# Reshaping a minibinder for a rhodanese-like protein

The target was a rhodanese-like domain-containing protein from the Asgard group.

Target sequence: MSWLIEIISREDLWSKIEKGDKFKLLDVRDTPDYKREHIVGALHVLIAKMDKKNLKKLLSEDDLIITYSKDVDCPASGIAAVKLQNLGYKNVLRYRGGWQEWKNSNLPTE

Starting binder: DEVKKMVKLYKKLTEKLFKNGKISEEAKEKLIELLDELVEKGKDEETIQNNFFATLLAELFEKSPDAEKFDKIITRGSQKETAKAVIKIVQ

Predicted starting complex, target first:
């Protein structure tokens, strides 16, 4: 079994959104940051509240799941991705560039 | 051969954390397997560091009695600062 966390680029994430591909985007930043502004379509999940019970409300086991956090230096998106793998989610990617890269690129937010 | 030196250091850190009760035996085996996979696939130092510490922090977080403090460190700190804090705990 591979424990490697694969990365998705900003360009590929935007392509998935633009094409209407089916996936779940998880924002793991603090609640005030998420509420202020987040990547279009992102769901909010705090790392401390990632457990199977809470995640079953948002995710199916076969979903493609992409995590992001504050910026390229923040470890939270990687930690979230590992927690998802430990909980049995098989298709997890990390968008490492995160909120800061997305915002600086003037890509869609809500 | 900086990759091999880094991996050797990370394996030693992993063993020390296990011996000190900070991670489970299962977590130790996972981290060792991850390091071996990263080397086998020819990943660079940055990729190895990012994958190793994300996995290590996730395992430490699971065993932490103070999850709220860990969450603040994770969301507010950089990977480098978080790694420094973890190394201090082991020493």
């Amino acid at each position: 079994m591979s424990w490697l966390i694969e990365i998705i680029s900003r360009e590929d994430l935007w392509s998935k959104i633009e094409k209407g591909d089916k996936f779940k985007l998880l924002d793991v930043r603090d609640t005030p940051d998420y509420k202020r502004e987040h990547i279009v379509g992102a769901l909010h999940v705090l790392i401390a509240k990632m457990d199977k019970k809470n995640l079953k409300k948002l995710l199916s086991e076969d979903d493609l799941i992409i995590t992001y956090s504050k910026d390229v230096d923040c470890p939270a998106s990687g930690i979230a991705a590992v927690k998802l793998q430990n909980l049995g989610y098989k298709n997890v990617l990390r968008y490492r560039g995160g909120w800061q890269e997305w915002k600086n690129s003037n890509l869609p937010t809500e | 051969d900086e990759v091999k030196k880094m991996v050797k250091l990370y394996k030693k850190l992993t063993e020390k954390l296990f011996k000190n009760g900070k991670i489970s035996e299962e977590a130790k085996e996972k981290l060792i397997e991850l390091l071996d996979e990263l080397v086998e696939k020819g990943k660079d130092e940055e990729t190895i560091q990012n994958n190793f510490f994300a996995t290590l922090l996730a395992e430490l977080f699971e065993k932490s009695p103070d999850a709220e403090k860990f969450d603040k460190i994770i969301t507010r700190g950089s990977q480098k600062e978080t790694a420094k804090a973890v190394i201090k705990i082991v020493q």

Every structure and binding verdict here came from a computed prediction of the interface, not from measurement.

## The target's N-terminus and the helix around its Ile79

In the first round, predicted binding after Leu34→Phe + Glu46→Ser deteriorated sharply. The phenylalanine reached target Leu4 as well as Trp3, but neighbouring binder residues lost contacts with both. The serine gave up a salt bridge to target Arg96. The starting binder remained the parent, the best design so far.

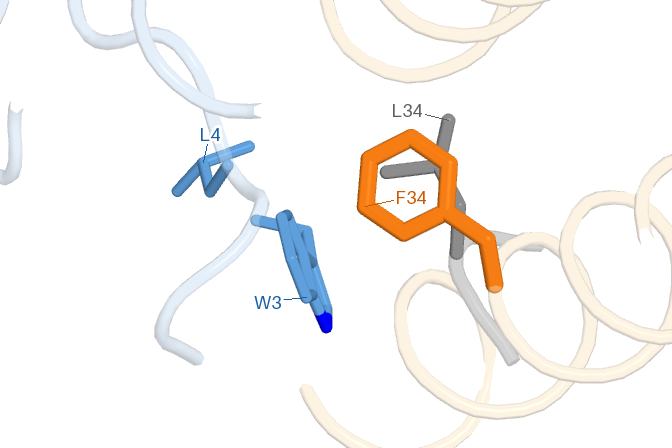
Leu34→Phe beside target Trp3 and Leu4, with the old side chain gray, the new one orange and target residues blue. Here and below, any dashes link polar atoms that lie close in one sampled model; some don't hold up in repeat predictions, and the text doesn't count them.

The consequence of Ala54→His + Phe61→Leu was stronger predicted binding. Alanine had met only target Gly78, whereas histidine also covered Pro75 and Ile79. That broader fit may have outweighed the loss of the phenylalanine's contacts with target Ile47, Ala48 and Lys83. Both swaps entered the parent.

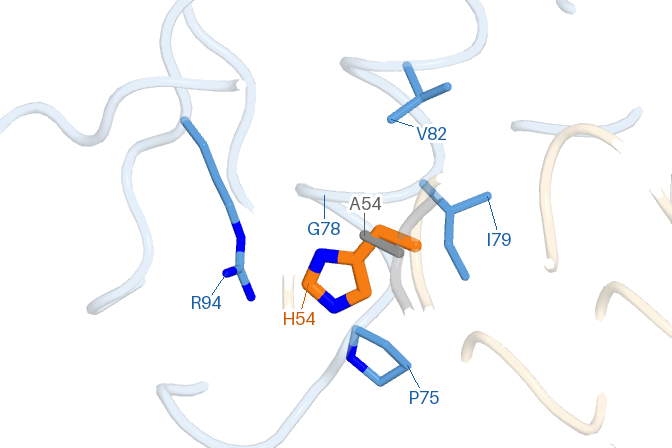
Ala54→His with target Pro75, Gly78, Ile79, Val82 and Arg94.

The predicted effect of Leu34→Trp + Thr55→Trp + Thr75→His was a large reduction in binding. No reliable pose emerged, so the new contacts could not be read. Bulky rings may have crowded target Trp3 and Val82, where the binder's Leu34 and Thr55 had rested.

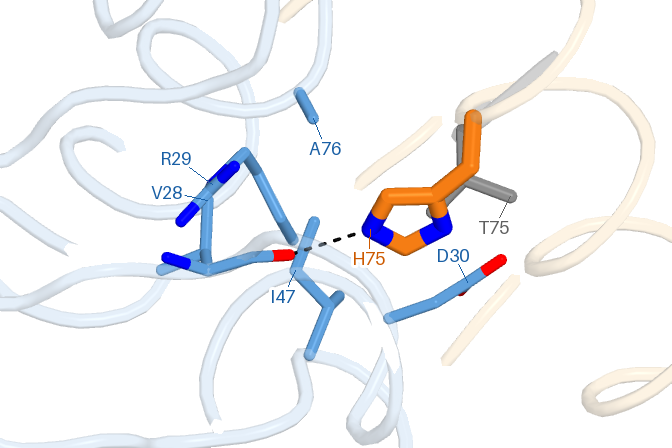
Thr75→His with target Val28, Arg29, Asp30, Ile47 and Ala76.

Modelled binding after Leu61→Tyr + Gln79→Trp + Thr82→Val deteriorated. Tyrosine reached target Ile47, tryptophan kept the backbone hydrogen bond to target Asp73, and valine stayed against target Pro75. These contacts did not explain the decline.

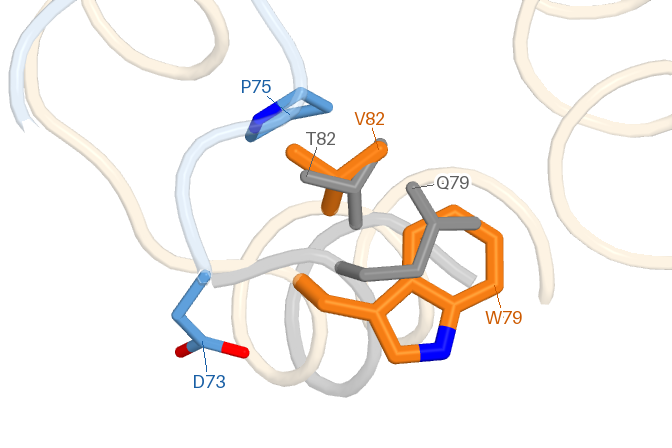
Gln79→Trp + Thr82→Val near target Asp73 and Pro75.

Glu40→Lys + Thr55→Leu resulted in weaker predicted binding. Binder position 40 had no lasting target contact in either form, while leucine lay against target Val82 as threonine had. Either the added bulk or the charge reversal could have mattered, but the contacts showed no cause.

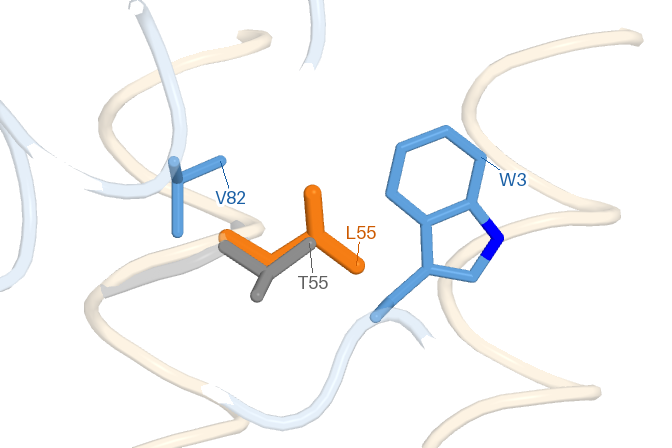
Thr55→Leu with target Trp3 and Val82.

Judged against the parent, Lys43→Leu + Asn51→Thr reduced computed binding. Both new side chains met target Leu4, and threonine also touched target Trp3. However, the asparagine's hydrogen bond to the backbone of target Ile5 disappeared, and the binder's helix 2 rearranged its hydrogen bonds. The extra nonpolar contact may not have repaid those changes.

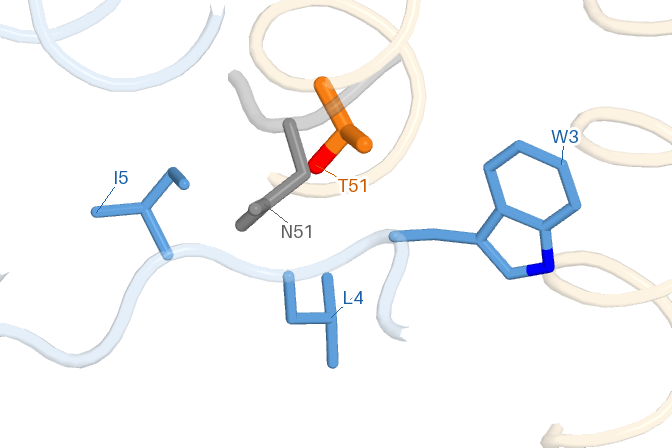
Asn51→Thr beside target Trp3, Leu4 and Ile5.

Predicted binding after Leu34→Phe + Glu46→Asp fell steeply. This time the salt bridge to target Arg96 survived, while phenylalanine again spread onto target Leu4 and the binder's helix 2 lost hydrogen bonds to target Trp3 and Asn86. Together with the first round, this cast suspicion on the larger residue at 34 without isolating it.

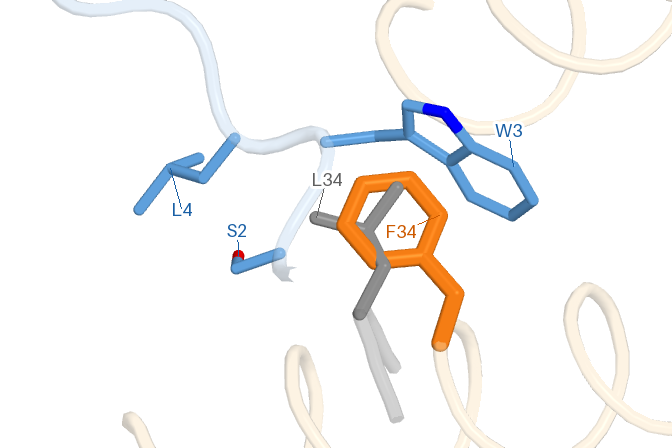
Leu34→Phe with target Ser2, Trp3 and Leu4.

The consequence of Glu37→Met + Leu57→Met + Glu59→Gln was much weaker modelled binding. The binder's Met37 could not reproduce the glutamate's hydrogen bonds to target Ser2 and Trp3, and its Gln59 no longer bonded to target Asn86. Its Met57 stayed on target Ile79, so the polar losses seemed the likelier cost.

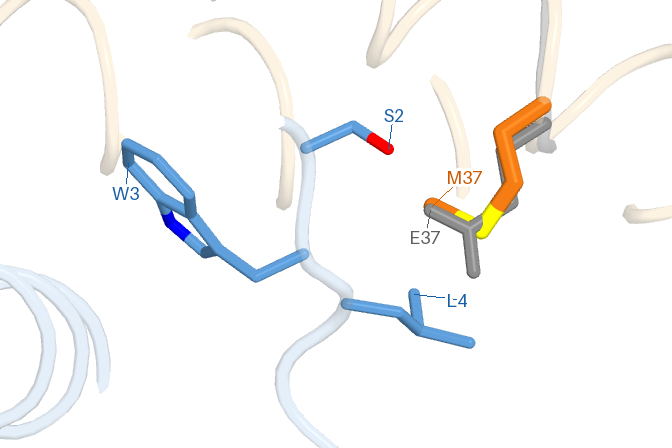
Glu37→Met near target Ser2, Trp3 and Leu4.

The effect of Glu33→Lys + Leu61→Lys was a large drop in predicted binding, and the binder could not be placed with confidence. The glutamate had accepted a hydrogen bond from target Trp3, which a lysine side chain cannot do. The other lysine may have put an unwelcome charge near the target's nonpolar Ile79.

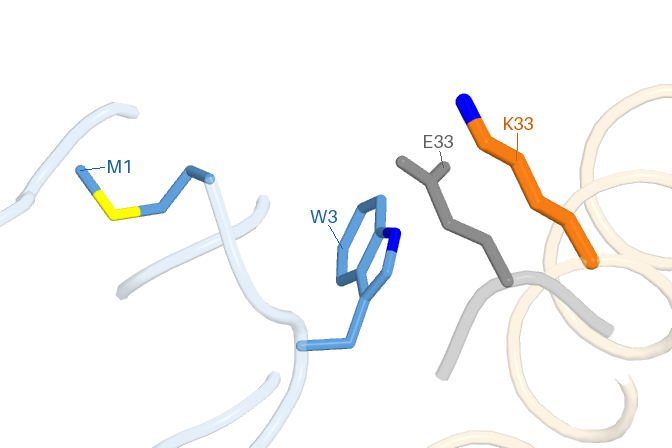
Glu33→Lys beside target Met1 and Trp3.

## The binder's central helix and its flanks

Predicted binding after Glu37→Asp + His54→Gln + Leu57→Val improved. On the binder's helix 3, glutamine kept target Gly78 and Ile79, added Val82 and hydrogen-bonded to Arg94. Its flexible amide plausibly suited a nonpolar patch with a charged rim. Valine still met target Ile79, aspartate still bonded to target Ser2, and the binder's Phe53 took over contact with target Pro75. All three swaps were carried forward.

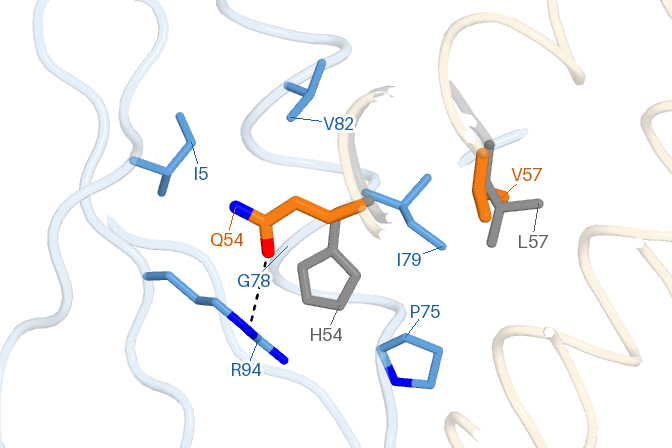
His54→Gln + Leu57→Val with target Pro75, Gly78, Ile79, Val82 and Arg94.

Thr55→Leu + Gln79→Met led to much weaker computed binding than in the new parent. Methionine preserved the backbone bond to target Asp73 and added contact with Pro75, but leucine only grazed target Trp3 and Val82. Hydrogen bonds to target Ser2 also vanished, suggesting a disturbance at the target's N-terminus.

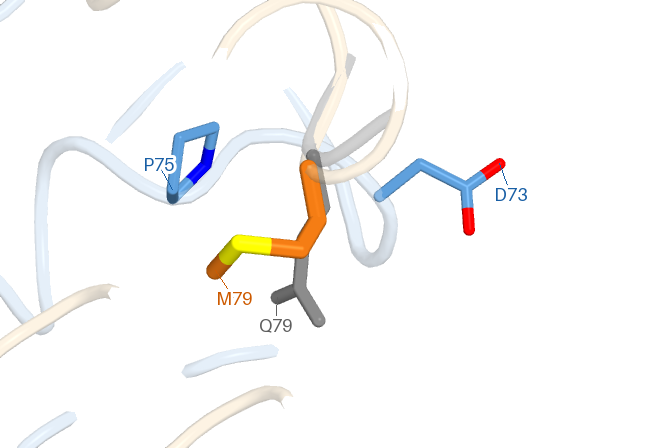
Gln79→Met beside target Asp73 and Pro75.

The predicted effect of Asp37→Phe + Asp71→Gly on binding was an improvement. Phenylalanine traded the hydrogen bond to target Ser2 for nonpolar contact with Met1, while glycine largely let go of target Ala48. Elsewhere, the binder's Glu62 gained a salt bridge to target Lys83. Aromatic rings pair well with methionine, and removing an acid that had started near target Asp30 may also have helped. Both swaps joined the parent.

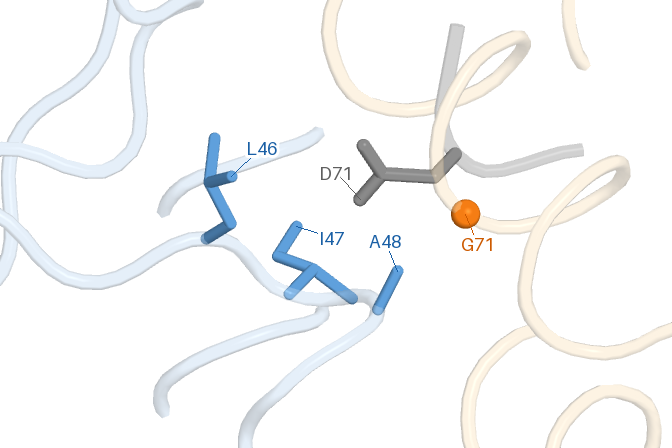
Asp71→Gly near target Leu46, Ile47 and Ala48.

Modelled binding after Gln54→Ala + Thr55→Leu deteriorated greatly. Alanine still touched target Gly78 and Ile79 but could not bond to Arg94. Leucine made fuller contact with target Trp3 and Val82, apparently too little to offset that loss and a broken salt bridge to target Lys83.

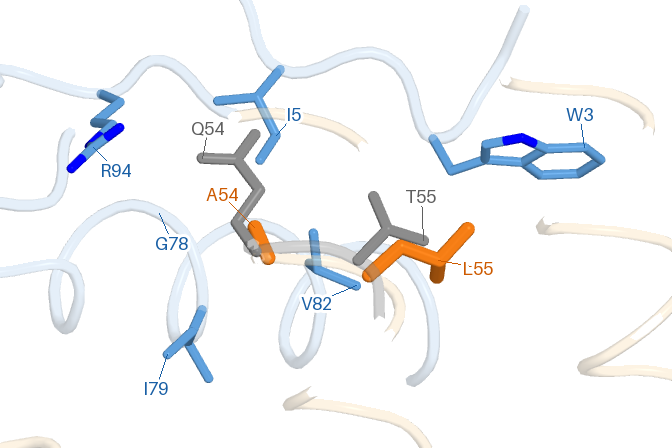
Gln54→Ala + Thr55→Leu with target Trp3, Gly78, Ile79, Val82 and Arg94.

## The nonpolar patch and its polar rim

The consequence of Glu33→Asp + Ile74→Val was far weaker predicted binding. The shorter acid met target Trp3 instead of Met1, while valine retained the isoleucine's partners, target Ala76 and Ile79. The binder's Glu46 lost its salt bridge to target Arg96, hinting that small truncations could have effects elsewhere.

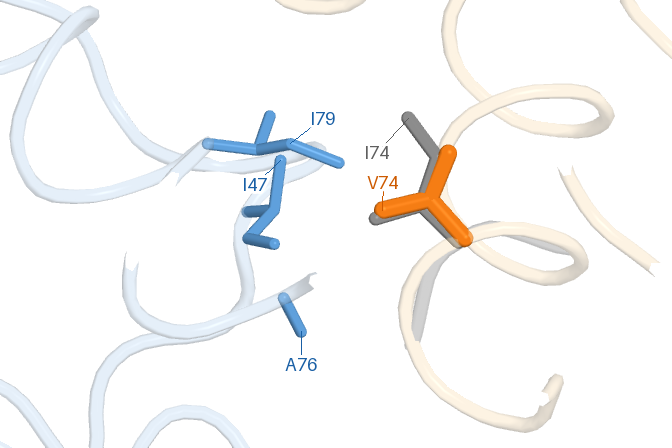
Ile74→Val with target Ile47, Ala76 and Ile79.

Judged against the parent, Glu59→Lys + Ser78→Asn sharply reduced computed binding. Asparagine settled against target Asp73, but lysine lost the glutamate's hydrogen bond to target Asn86. Links to target Arg94 and Lys83 went too. A positive charge may have been poorly suited to a surface that already carried basic residues.

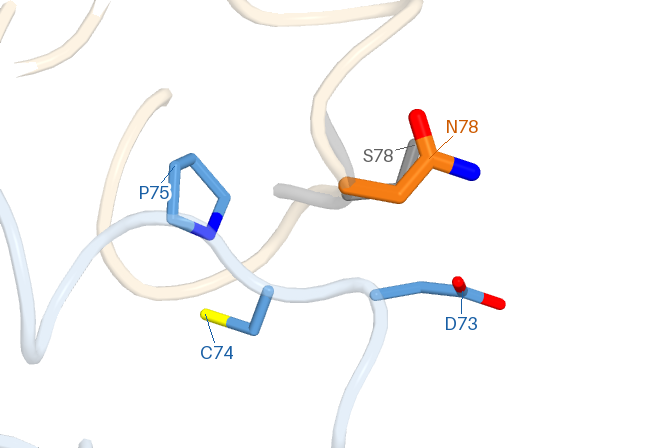
Ser78→Asn beside target Asp73, Cys74 and Pro75.

Predicted binding after Asn20→Lys + Gln54→Ala + Gln79→Met worsened greatly. Binder position 20 had no steady partner, and methionine matched the glutamine's contacts with target Asp73 and Pro75. Alanine again removed the hydrogen bond to target Arg94, strengthening the inference that this bond mattered.

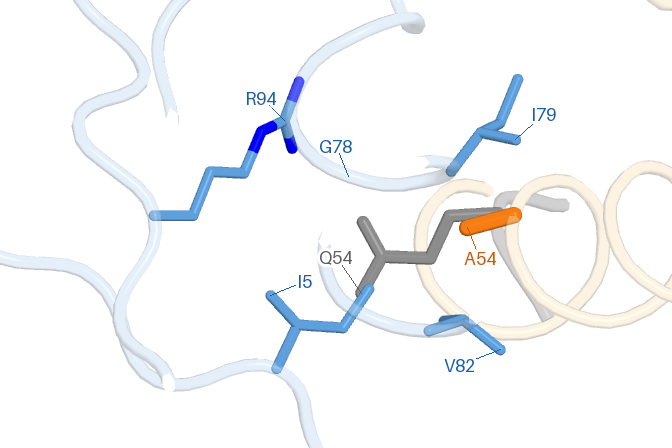
Gln54→Ala with target Ile5, Gly78, Ile79, Val82 and Arg94.

Glu40→Lys + Thr55→Leu + Glu62→Pro resulted in weaker modelled binding. Lysine found no lasting partner, and leucine leaned on target Trp3 and Val82. Proline removed the salt bridge to target Lys83 and, lacking a backbone amide hydrogen, may also have strained the binder's helix 3.

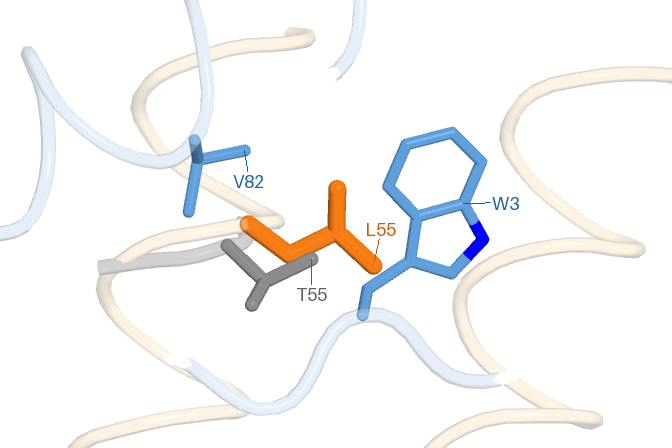
Thr55→Leu near target Trp3 and Val82.

The predicted effect of Glu33→Ala + Ala58→Ile was a large reduction in binding. The new alanine lost contact with target Met1, while isoleucine spread from target Val82 onto Ile79 and Lys83. Hydrogen bonds to target Arg94 and Asn86 disappeared, perhaps because the branched side chain held the helices apart.

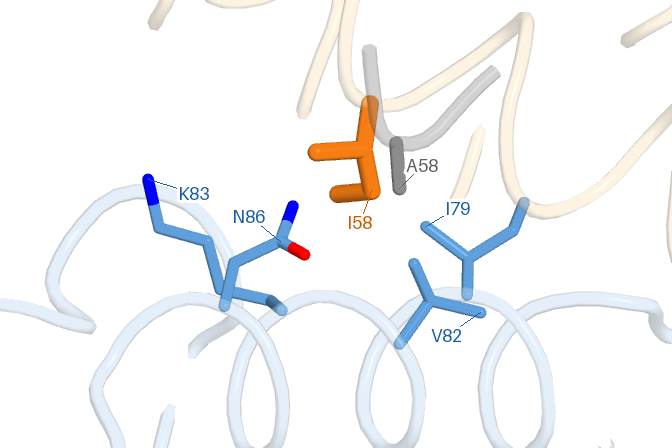
Ala58→Ile with target Ile79, Val82, Lys83 and Asn86.

## The whole interface

The best design differed from the start by Glu37→Phe + Ala54→Gln + Leu57→Val + Phe61→Leu + Asp71→Gly. Its predicted binding was far better, and its interface was modelled with confidence.

Final binder: DEVKKMVKLYKKLTEKLFKNGKISEEAKEKLIELLDFLVEKGKDEETIQNNFFQTLVAELLEKSPDAEKFGKIITRGSQKETAKAVIKIVQ

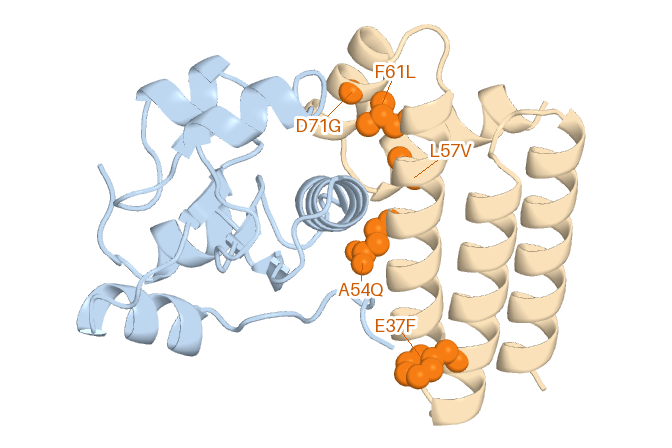
The final complex, with the target pale blue, the binder pale orange and side chains that differ from the start as orange spheres.

The predictions favored compact nonpolar residues against the target helix bearing Ala76, Ile79 and Val82, supplied by the binder's Val57, Ala58 and Ile74. Beside them, Gln54 combined close contact with a hydrogen bond to target Arg94, and Phe53 covered target Pro75. At the target's N-terminus, they favored leucine at binder position 34 against Trp3, with glutamate at 33 and an aromatic ring at 37 against Met1.

Around that core, the favored binder offered acids at 46, 59 and 62 to target Arg96, Asn86 and Lys83, respectively. Its Arg76 paired with target Asp30, and its backbone at 79 bonded to target Asp73.

The predictions disfavored designs with larger residues at binder positions 34, 55 or 58, lysine at 33 or 59, or a return to alanine at 54. Because swaps always came in groups, these preferences remained inferences. Added contact often accompanied weaker predicted binding when it came at the expense of the surrounding polar bonds.